Designing a minibinder for a DivIVA domain-containing protein

The target is a DivIVA domain-containing protein from Catenulispora.

Target sequence: MDMADETARDLADWLLQEHARLPKRRYGSRRYVATDVIAFVGEVAARLYRGDLPETSWVRTTRFRTTTDLHSGYRMQPADELLSELQGRLAVARGGTDLAPGATTMIMRTERAGFRTTRNGGYDFQEVDMFLDQVIETLSQGQRPGAVPTFTRSRRGYATRDVDAFAEELRAYGSADPDYMSGP

Starting binder: NSREKLIEFLINAIPEFEEEIAYLEKERKEAEDDGDAAAADDAAEIGYHLYQLRSYLQFAQALLRILQQ

Predicted complex (target, then binder):
Amino acid sequence: MDMADETARDLADWLLQEHARLPKRRYGSRRYVATDVIAFVGEVAARLYRGDLPETSWVRTTRFRTTTDLHSGYRMQPADELLSELQGRLAVARGGTDLAPGATTMIMRTERAGFRTTRNGGYDFQEVDMFLDQVIETLSQGQRPGAVPTFTRSRRGYATRDVDAFAEELRAYGSADPDYMSGP
Amino acid sequence: NSREKLIEFLINAIPEFEEEIAYLEKERKEAEDDGDAAAADDAAEIGYHLYQLRSYLQFAQALLRILQQ
């Protein structure tokens, strides 16, 4: 067995162990539909056990149905944390280079950014969406985020206050030195 | 070991899929019984999800049989 196959198997073992520990409820707050999560985890694990490393973009773009009904579902925050960690471990396994500290969390925040919309002057939907995609791609390559562009204003668009707040969070992340947080 | 972890995963997954299929079969019947055009569209969408769930269930059951030989 070569090291790549052993690494993939160890990742699958970790994934199935952590999935088994995810809190699952049949009622209450909004939850991911359990079968969507189970199907995804199962497919990732099956590929890993075969020595196939899925692309991180597949994990990153996967979406699950949600429910508030009497319906089996996983609590969203713990499930999102598991998927974020899976993405990070998979990126390392595929590239052999660790992402910067906090990058996986920032990618998840970007993917799940929910901006209010407005009819009273906002930032162009398409420009903001393209920027978010570019942030995700850049961070996934182990790079610092690029400069935030000047978005075109549109009568209907994302609320500028929400986008600006996210942009400031992104700038703060991009200026942080990973070693500054840890120290030698 | 890895084989045991996958077996346990599949054993626990199968009842979840069976429950979801039963839930959606009930939802589809209710939509079909409603009879209006919007309900008919809902029933068709549920049918697509049921097809996917049944396919996964069949795969999971087959894989479990292989692993337990």

All structures and binding effects here are computed rather than measured, and could be mistaken.

Variant 1. F9I swaps a phenylalanine in the binder's first helix that rests against target L16, H19, I38, V41 and G42. With this swap, the complex is predicted to form far less readily, and the starting design remains the current lead. No reliable bound structure emerges. A short, branched side chain probably cannot replace the broad ring.

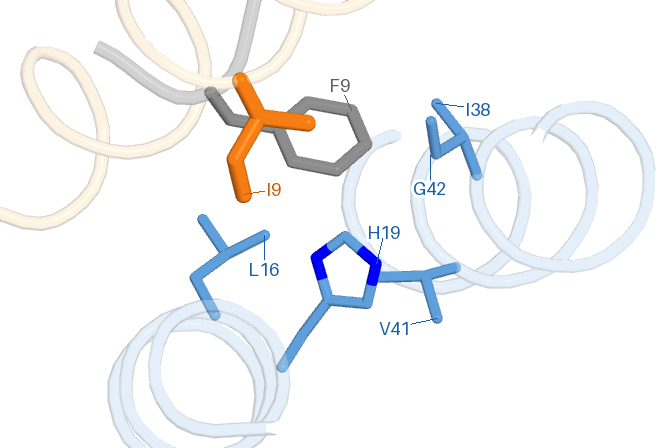
F9I, with the old side chain gray, the new one orange, and target L16, H19, I38, V41 and G42 blue. Each close-up shows one of several predicted models, with close polar atoms joined by dashes; the text follows the consensus of the predictions, so the two can differ.

Variant 2. S2T/K5L changes the first helix's beginning, where S2 touches target R9 and Y49 and hydrogen-bonds to D13, and K5 touches D13. The variant is a keeper, predicted to bind better, and becomes the lead. T2 adds hydrogen bonds with target R9 and D13, L5 reaches target L16 and Q17, and binder R3 and L67 now meet target Y49. A snugger fit seems likely, though neither swap can be credited alone.

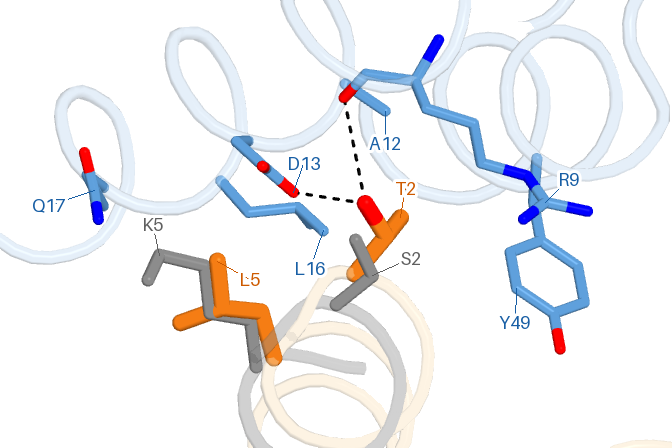
S2T/K5L beside target R9, D13, L16, Q17 and Y49.

Variant 3. L6E/F17Y alters L6, which lies against target L16 and Y49, and F17, which covers target T35, I38 and A39. Predicted binding deteriorates versus the current lead. E6 loses target L16, while Y17 gives up target A39 and hydrogen-bonds to the T35 backbone. Binder T2 also loses contacts. Polar groups may suit these largely nonpolar spots poorly.

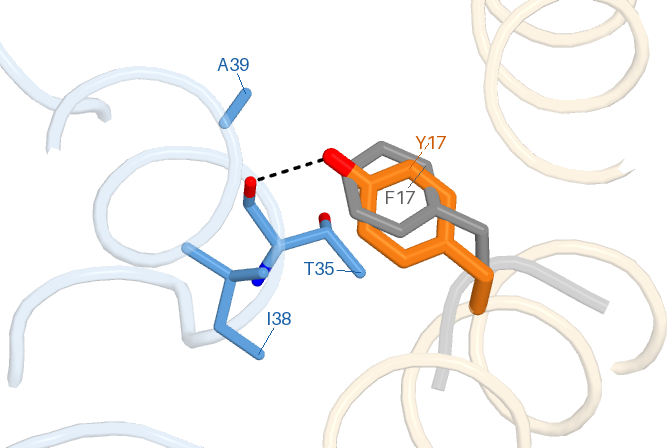
F17Y beside target T35, I38 and A39.

Variant 4. L6F/E16A replaces the same leucine along with E16, which forms a salt bridge with target K24 and touches I38. The modelled effect on binding is detrimental. F6 keeps the leucine's partners and adds target A46, but A16 loses the bridge, and binder R3 and L67 leave target Y49. The larger ring may displace its neighbors, although either swap could be responsible.

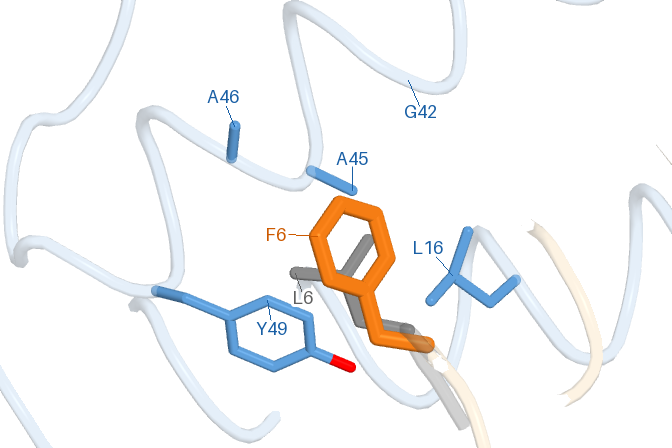
L6F beside target L16, A46 and Y49.

Variant 5. F9L puts leucine in place of the ring that spans target L16, H19, I38, V41 and G42. The predicted binding call is a large loss. L9 reaches only target L16, suggesting that hydrophobicity alone does not satisfy this pocket.

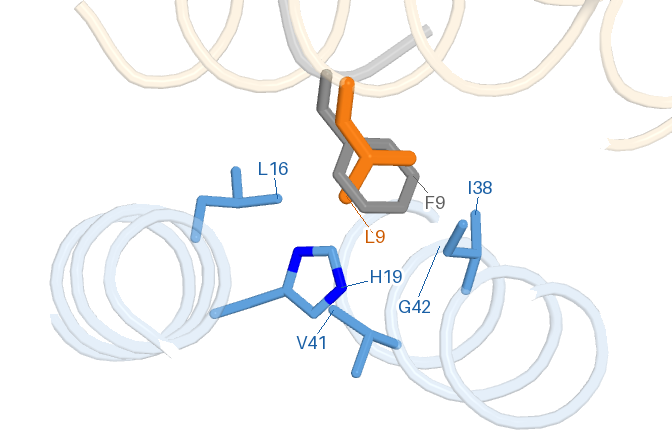
F9L beside target L16, H19, I38, V41 and G42.

Variant 6. F9M offers that pocket a long, flexible methionine instead of phenylalanine. Relative to the current lead, computed binding deteriorates sharply. M9 touches all the same target residues, so the contacts do not explain the drop. A flat, rigid ring may fill the space better.

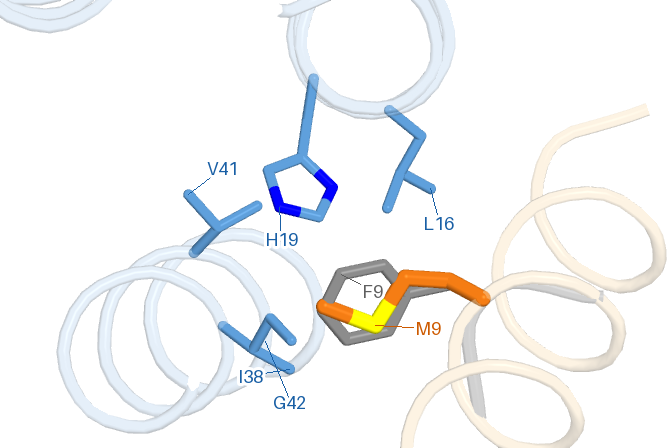
F9M beside target L16, H19, I38, V41 and G42.

Variant 7. L53M changes a leucine in the binder's second helix that leans on target T35. With this swap, the complex is expected to form more readily, and M53 is carried forward. Its partner is still target T35, leaving the gain unexplained by contacts. Perhaps the unbranched chain settles there more comfortably.

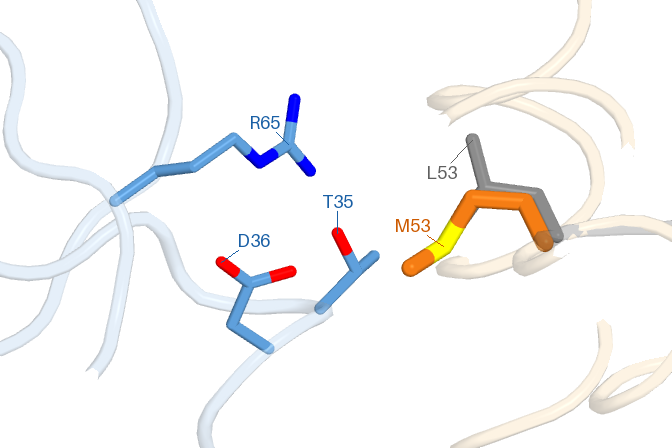
L53M beside target T35, D36 and R65.

Variant 8. L6D/Y23K puts charges in place of L6, next to target L16 and Y49, and Y23, which rests on target H71. This variant is dropped, as it is predicted to bind far worse. The model finds no dependable placement for it. Burying aspartate in a nonpolar patch is a plausible cause, but the lost tyrosine may also matter.

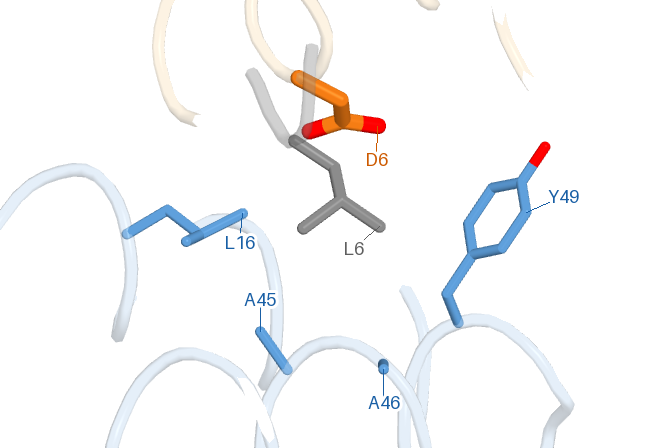
L6D, laid onto the earlier design's pose, beside target L16, A45, A46 and Y49.

Variant 9. T2S/L5K restores the original residues where T2 engages target R9, D13 and Y49, and L5 covers target D13, L16 and Q17. Predicted binding falls steeply against the current lead. S2 loses target R9, K5 retains only target D13, and binder R3 and L67 let go of target Y49. This supports the pair's value without separating its members.

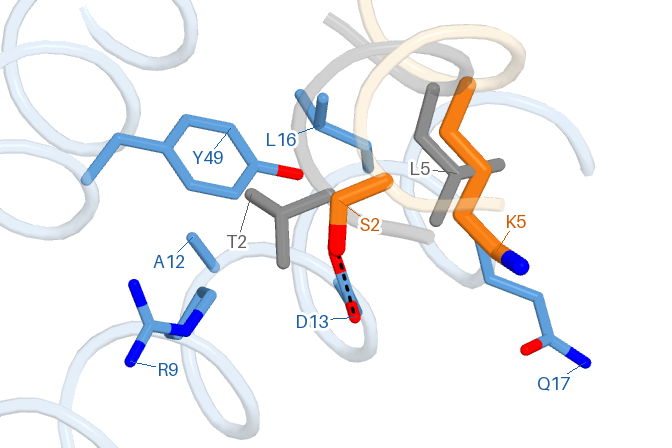
T2S/L5K beside target R9, D13, L16, Q17 and Y49.

Variant 10. L6P/Y23D again replaces the leucine beside target L16 and Y49 and the tyrosine on target H71. The computed effect on binding is strongly detrimental. P6 keeps both partners, but D23 only grazes target H71, and binder T2 loses target R9. Proline may distort the helix, and aspartate offers little packing surface.

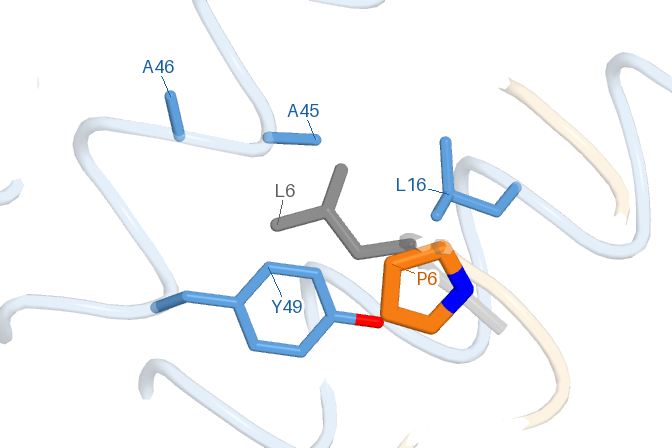
L6P beside target L16, A45, A46 and Y49.

Variant 11. Q52R/F59W changes the second helix, where Q52 has no lasting target contact and F59 touches target A46. The predicted call is a gain, and both swaps join the lead. R52 forms a salt bridge with target D36, despite lying near the target's positive R65. W59 spreads over target G42, E43 and A46, and binder Y56 gains a hydrogen bond to target E43. Charge pairing, wider coverage or both could account for the gain.

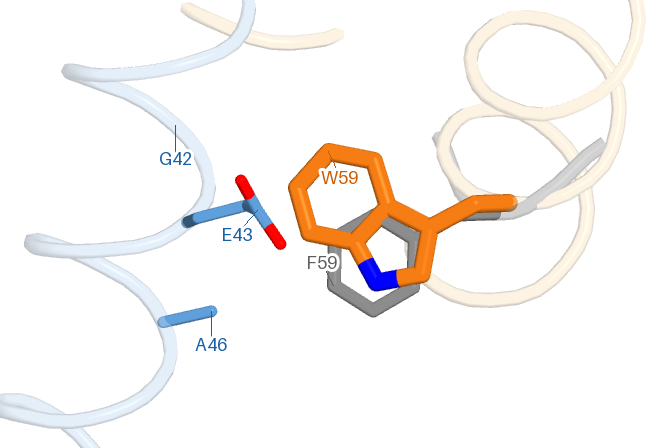
F59W beside target G42, E43 and A46.

Variant 12. F9T/E16S removes the ring from the pocket around target I38 and the glutamate paired with target K24. Relative to the current lead, modelled binding deteriorates greatly. No trustworthy complex is found. Given the earlier single swaps at position 9, losing the ring is probably enough to explain this.

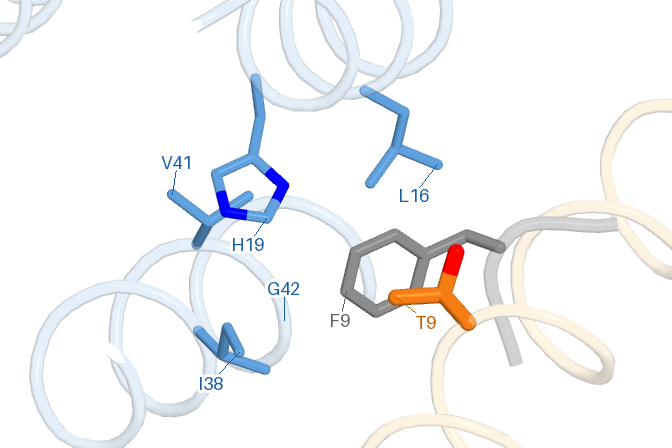
F9T beside target L16, H19, I38, V41 and G42.

Variant 13. E16F/E20S replaces the glutamate bridging to target K24, along with E20, which touches target T35, forms a salt bridge with R65 and hydrogen-bonds to H71. With these swaps, the complex is predicted to form less readily. F16 lies against target K24, A34 and I38, while S20 merely brushes target T35. Binder R52 and Y56 also lose their bonds to target D36 and E43. The new packing apparently cannot repay the lost polar links.

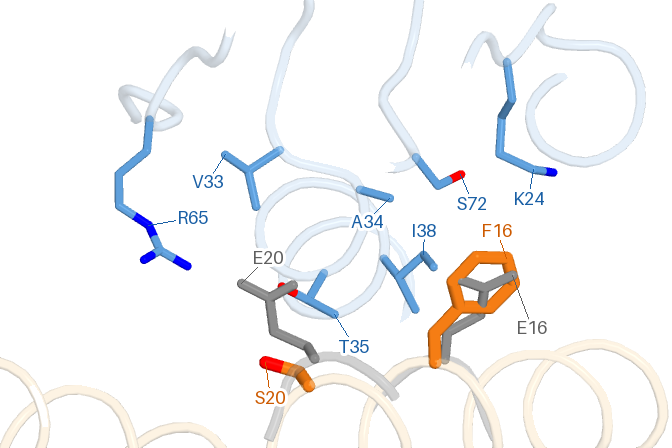
E16F/E20S beside target K24, A34, T35, I38 and R65.

Variant 14. E20L/Y56F removes the polar groups of E20, linked to target R65 and H71, and Y56, which covers target A39 and hydrogen-bonds to E43. The variant is discarded, with far worse predicted binding. L20 keeps only target T35, F56 shifts to target I38 and A39, and binder R52 loses its bridge to target D36. This region seems to need polar partners, though the two swaps are not separated.

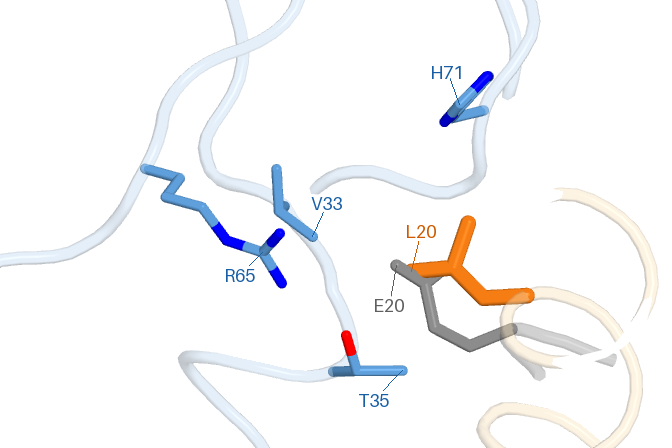
E20L beside target V33, T35, R65 and H71.

Variant 15. L5N/L67K replaces L5, lying across target D13, L16 and Q17, and L67, which meets target Y49 from the second helix. Computed binding weakens versus the current lead. N5 only hydrogen-bonds to target D13, K67 makes no stable contact, and binder T2 and R3 lose contacts too. Reduced nonpolar packing is the likely cost.

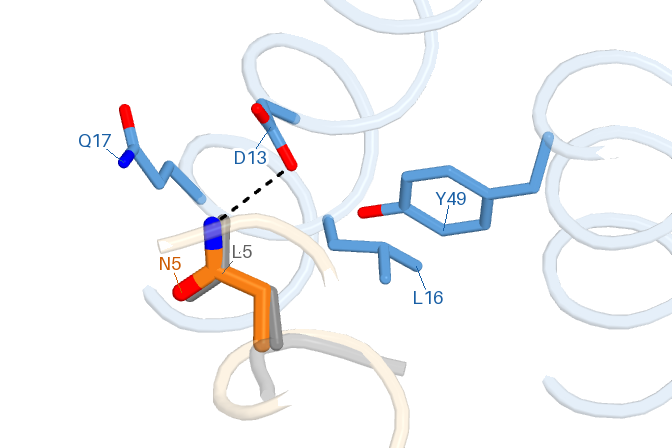
L5N beside target D13, L16, Q17 and Y49.

Variant 16. E16A/E30A trims the glutamate paired with target K24 and another with no persistent target contact. The predicted effect is about neutral, so the lead stays. A16 hardly reaches target T35 and I38, and A30 makes no steady contact. The bridge to target K24 thus looks dispensable, which points toward L6F in variant 4 and E20S in variant 13 as the costlier swaps.

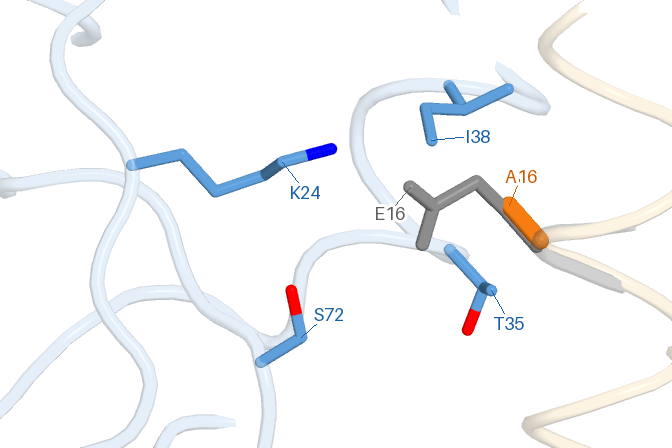
E16A beside target K24, T35, I38 and S72.

Variant 17. T2I/R3K changes T2, hydrogen-bonded to target R9 and D13, and R3, which touches target Y49. The modelled call is essentially no change, and neither swap is kept. I2 lies against target R9, A12, D13 and Y49, and K3 keeps Y49, while binder L5 loses target L16 and Q17. Packing at position 2 may offset the lost hydrogen bonds.

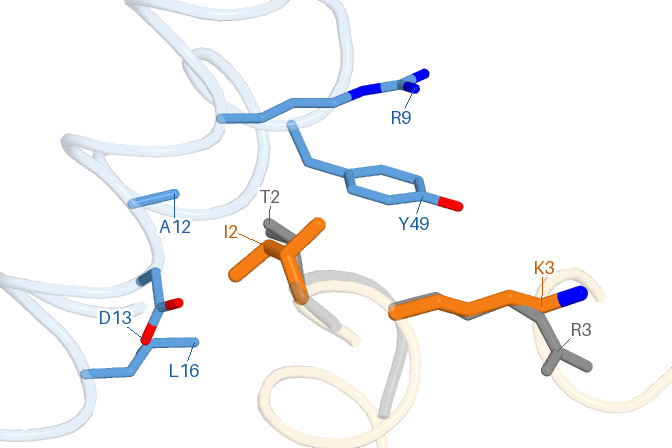
T2I/R3K beside target R9, A12, D13, L16 and Y49.

Variant 18. F9W enlarges the ring seated among target L16, H19, I38, V41 and G42. Relative to the current lead, predicted binding deteriorates, though less severely than with the nonaromatic replacements. W9 keeps those partners and hydrogen-bonds to target H19, but binder T2 loses some hydrogen bonds and R3 leaves target Y49. The pocket seems to prefer a ring, with tryptophan perhaps bulky enough to shift the helix.

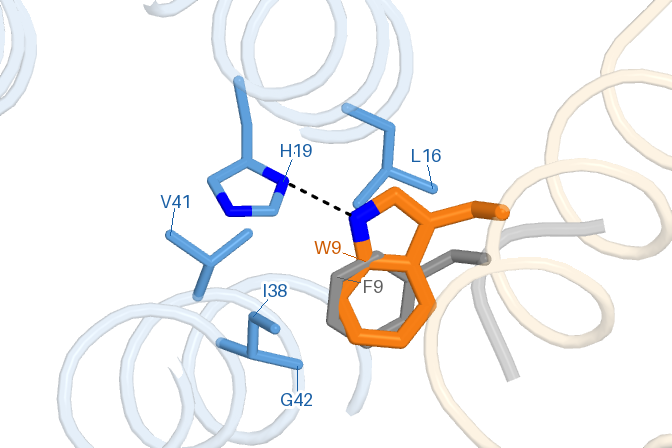
F9W beside target L16, H19, I38, V41 and G42.

The best design overall is variant 11, carrying S2T/K5L/Q52R/L53M/F59W. It has a confidently modelled interface and is predicted to bind far better than the start.

Final binder: NTRELLIEFLINAIPEFEEEIAYLEKERKEAEDDGDAAAADDAAEIGYHLYRMRSYLQWAQALLRILQQ

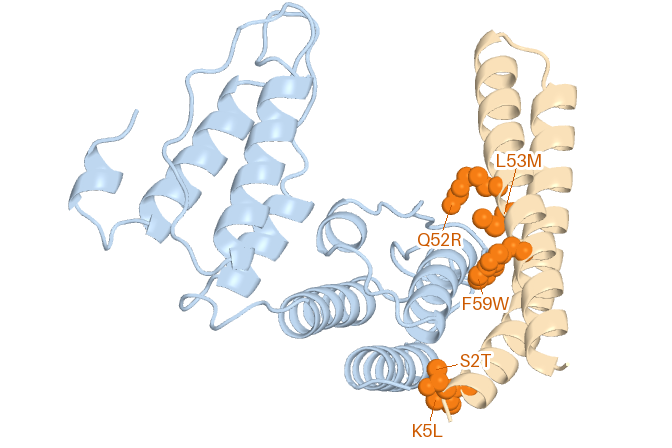
The final complex, with the target pale blue, the binder pale orange and the changed side chains as orange spheres.

The predictions favor, most clearly, phenylalanine at binder position 9, filling the pocket of target L16, H19, I38, V41 and G42. Nearby, they favor leucines at binder positions 5 and 6 against target L16, with threonine or possibly isoleucine at position 2. On the second helix, they favor methionine at 53 against target T35, and the pairing of arginine at 52, facing target D36, with tryptophan at 59, over target G42, E43 and A46.

Evidence from paired swaps also supports keeping binder E20 for target R65 and H71, and binder Y56 for target E43. More tentatively, it supports binder F17, Y23 and L67 as packing residues, while binder E16 appears to tolerate alanine. The predictions argue against replacing binder F9, putting charge, proline or a bulky ring at position 6, and stripping the polar groups from positions 20 and 56.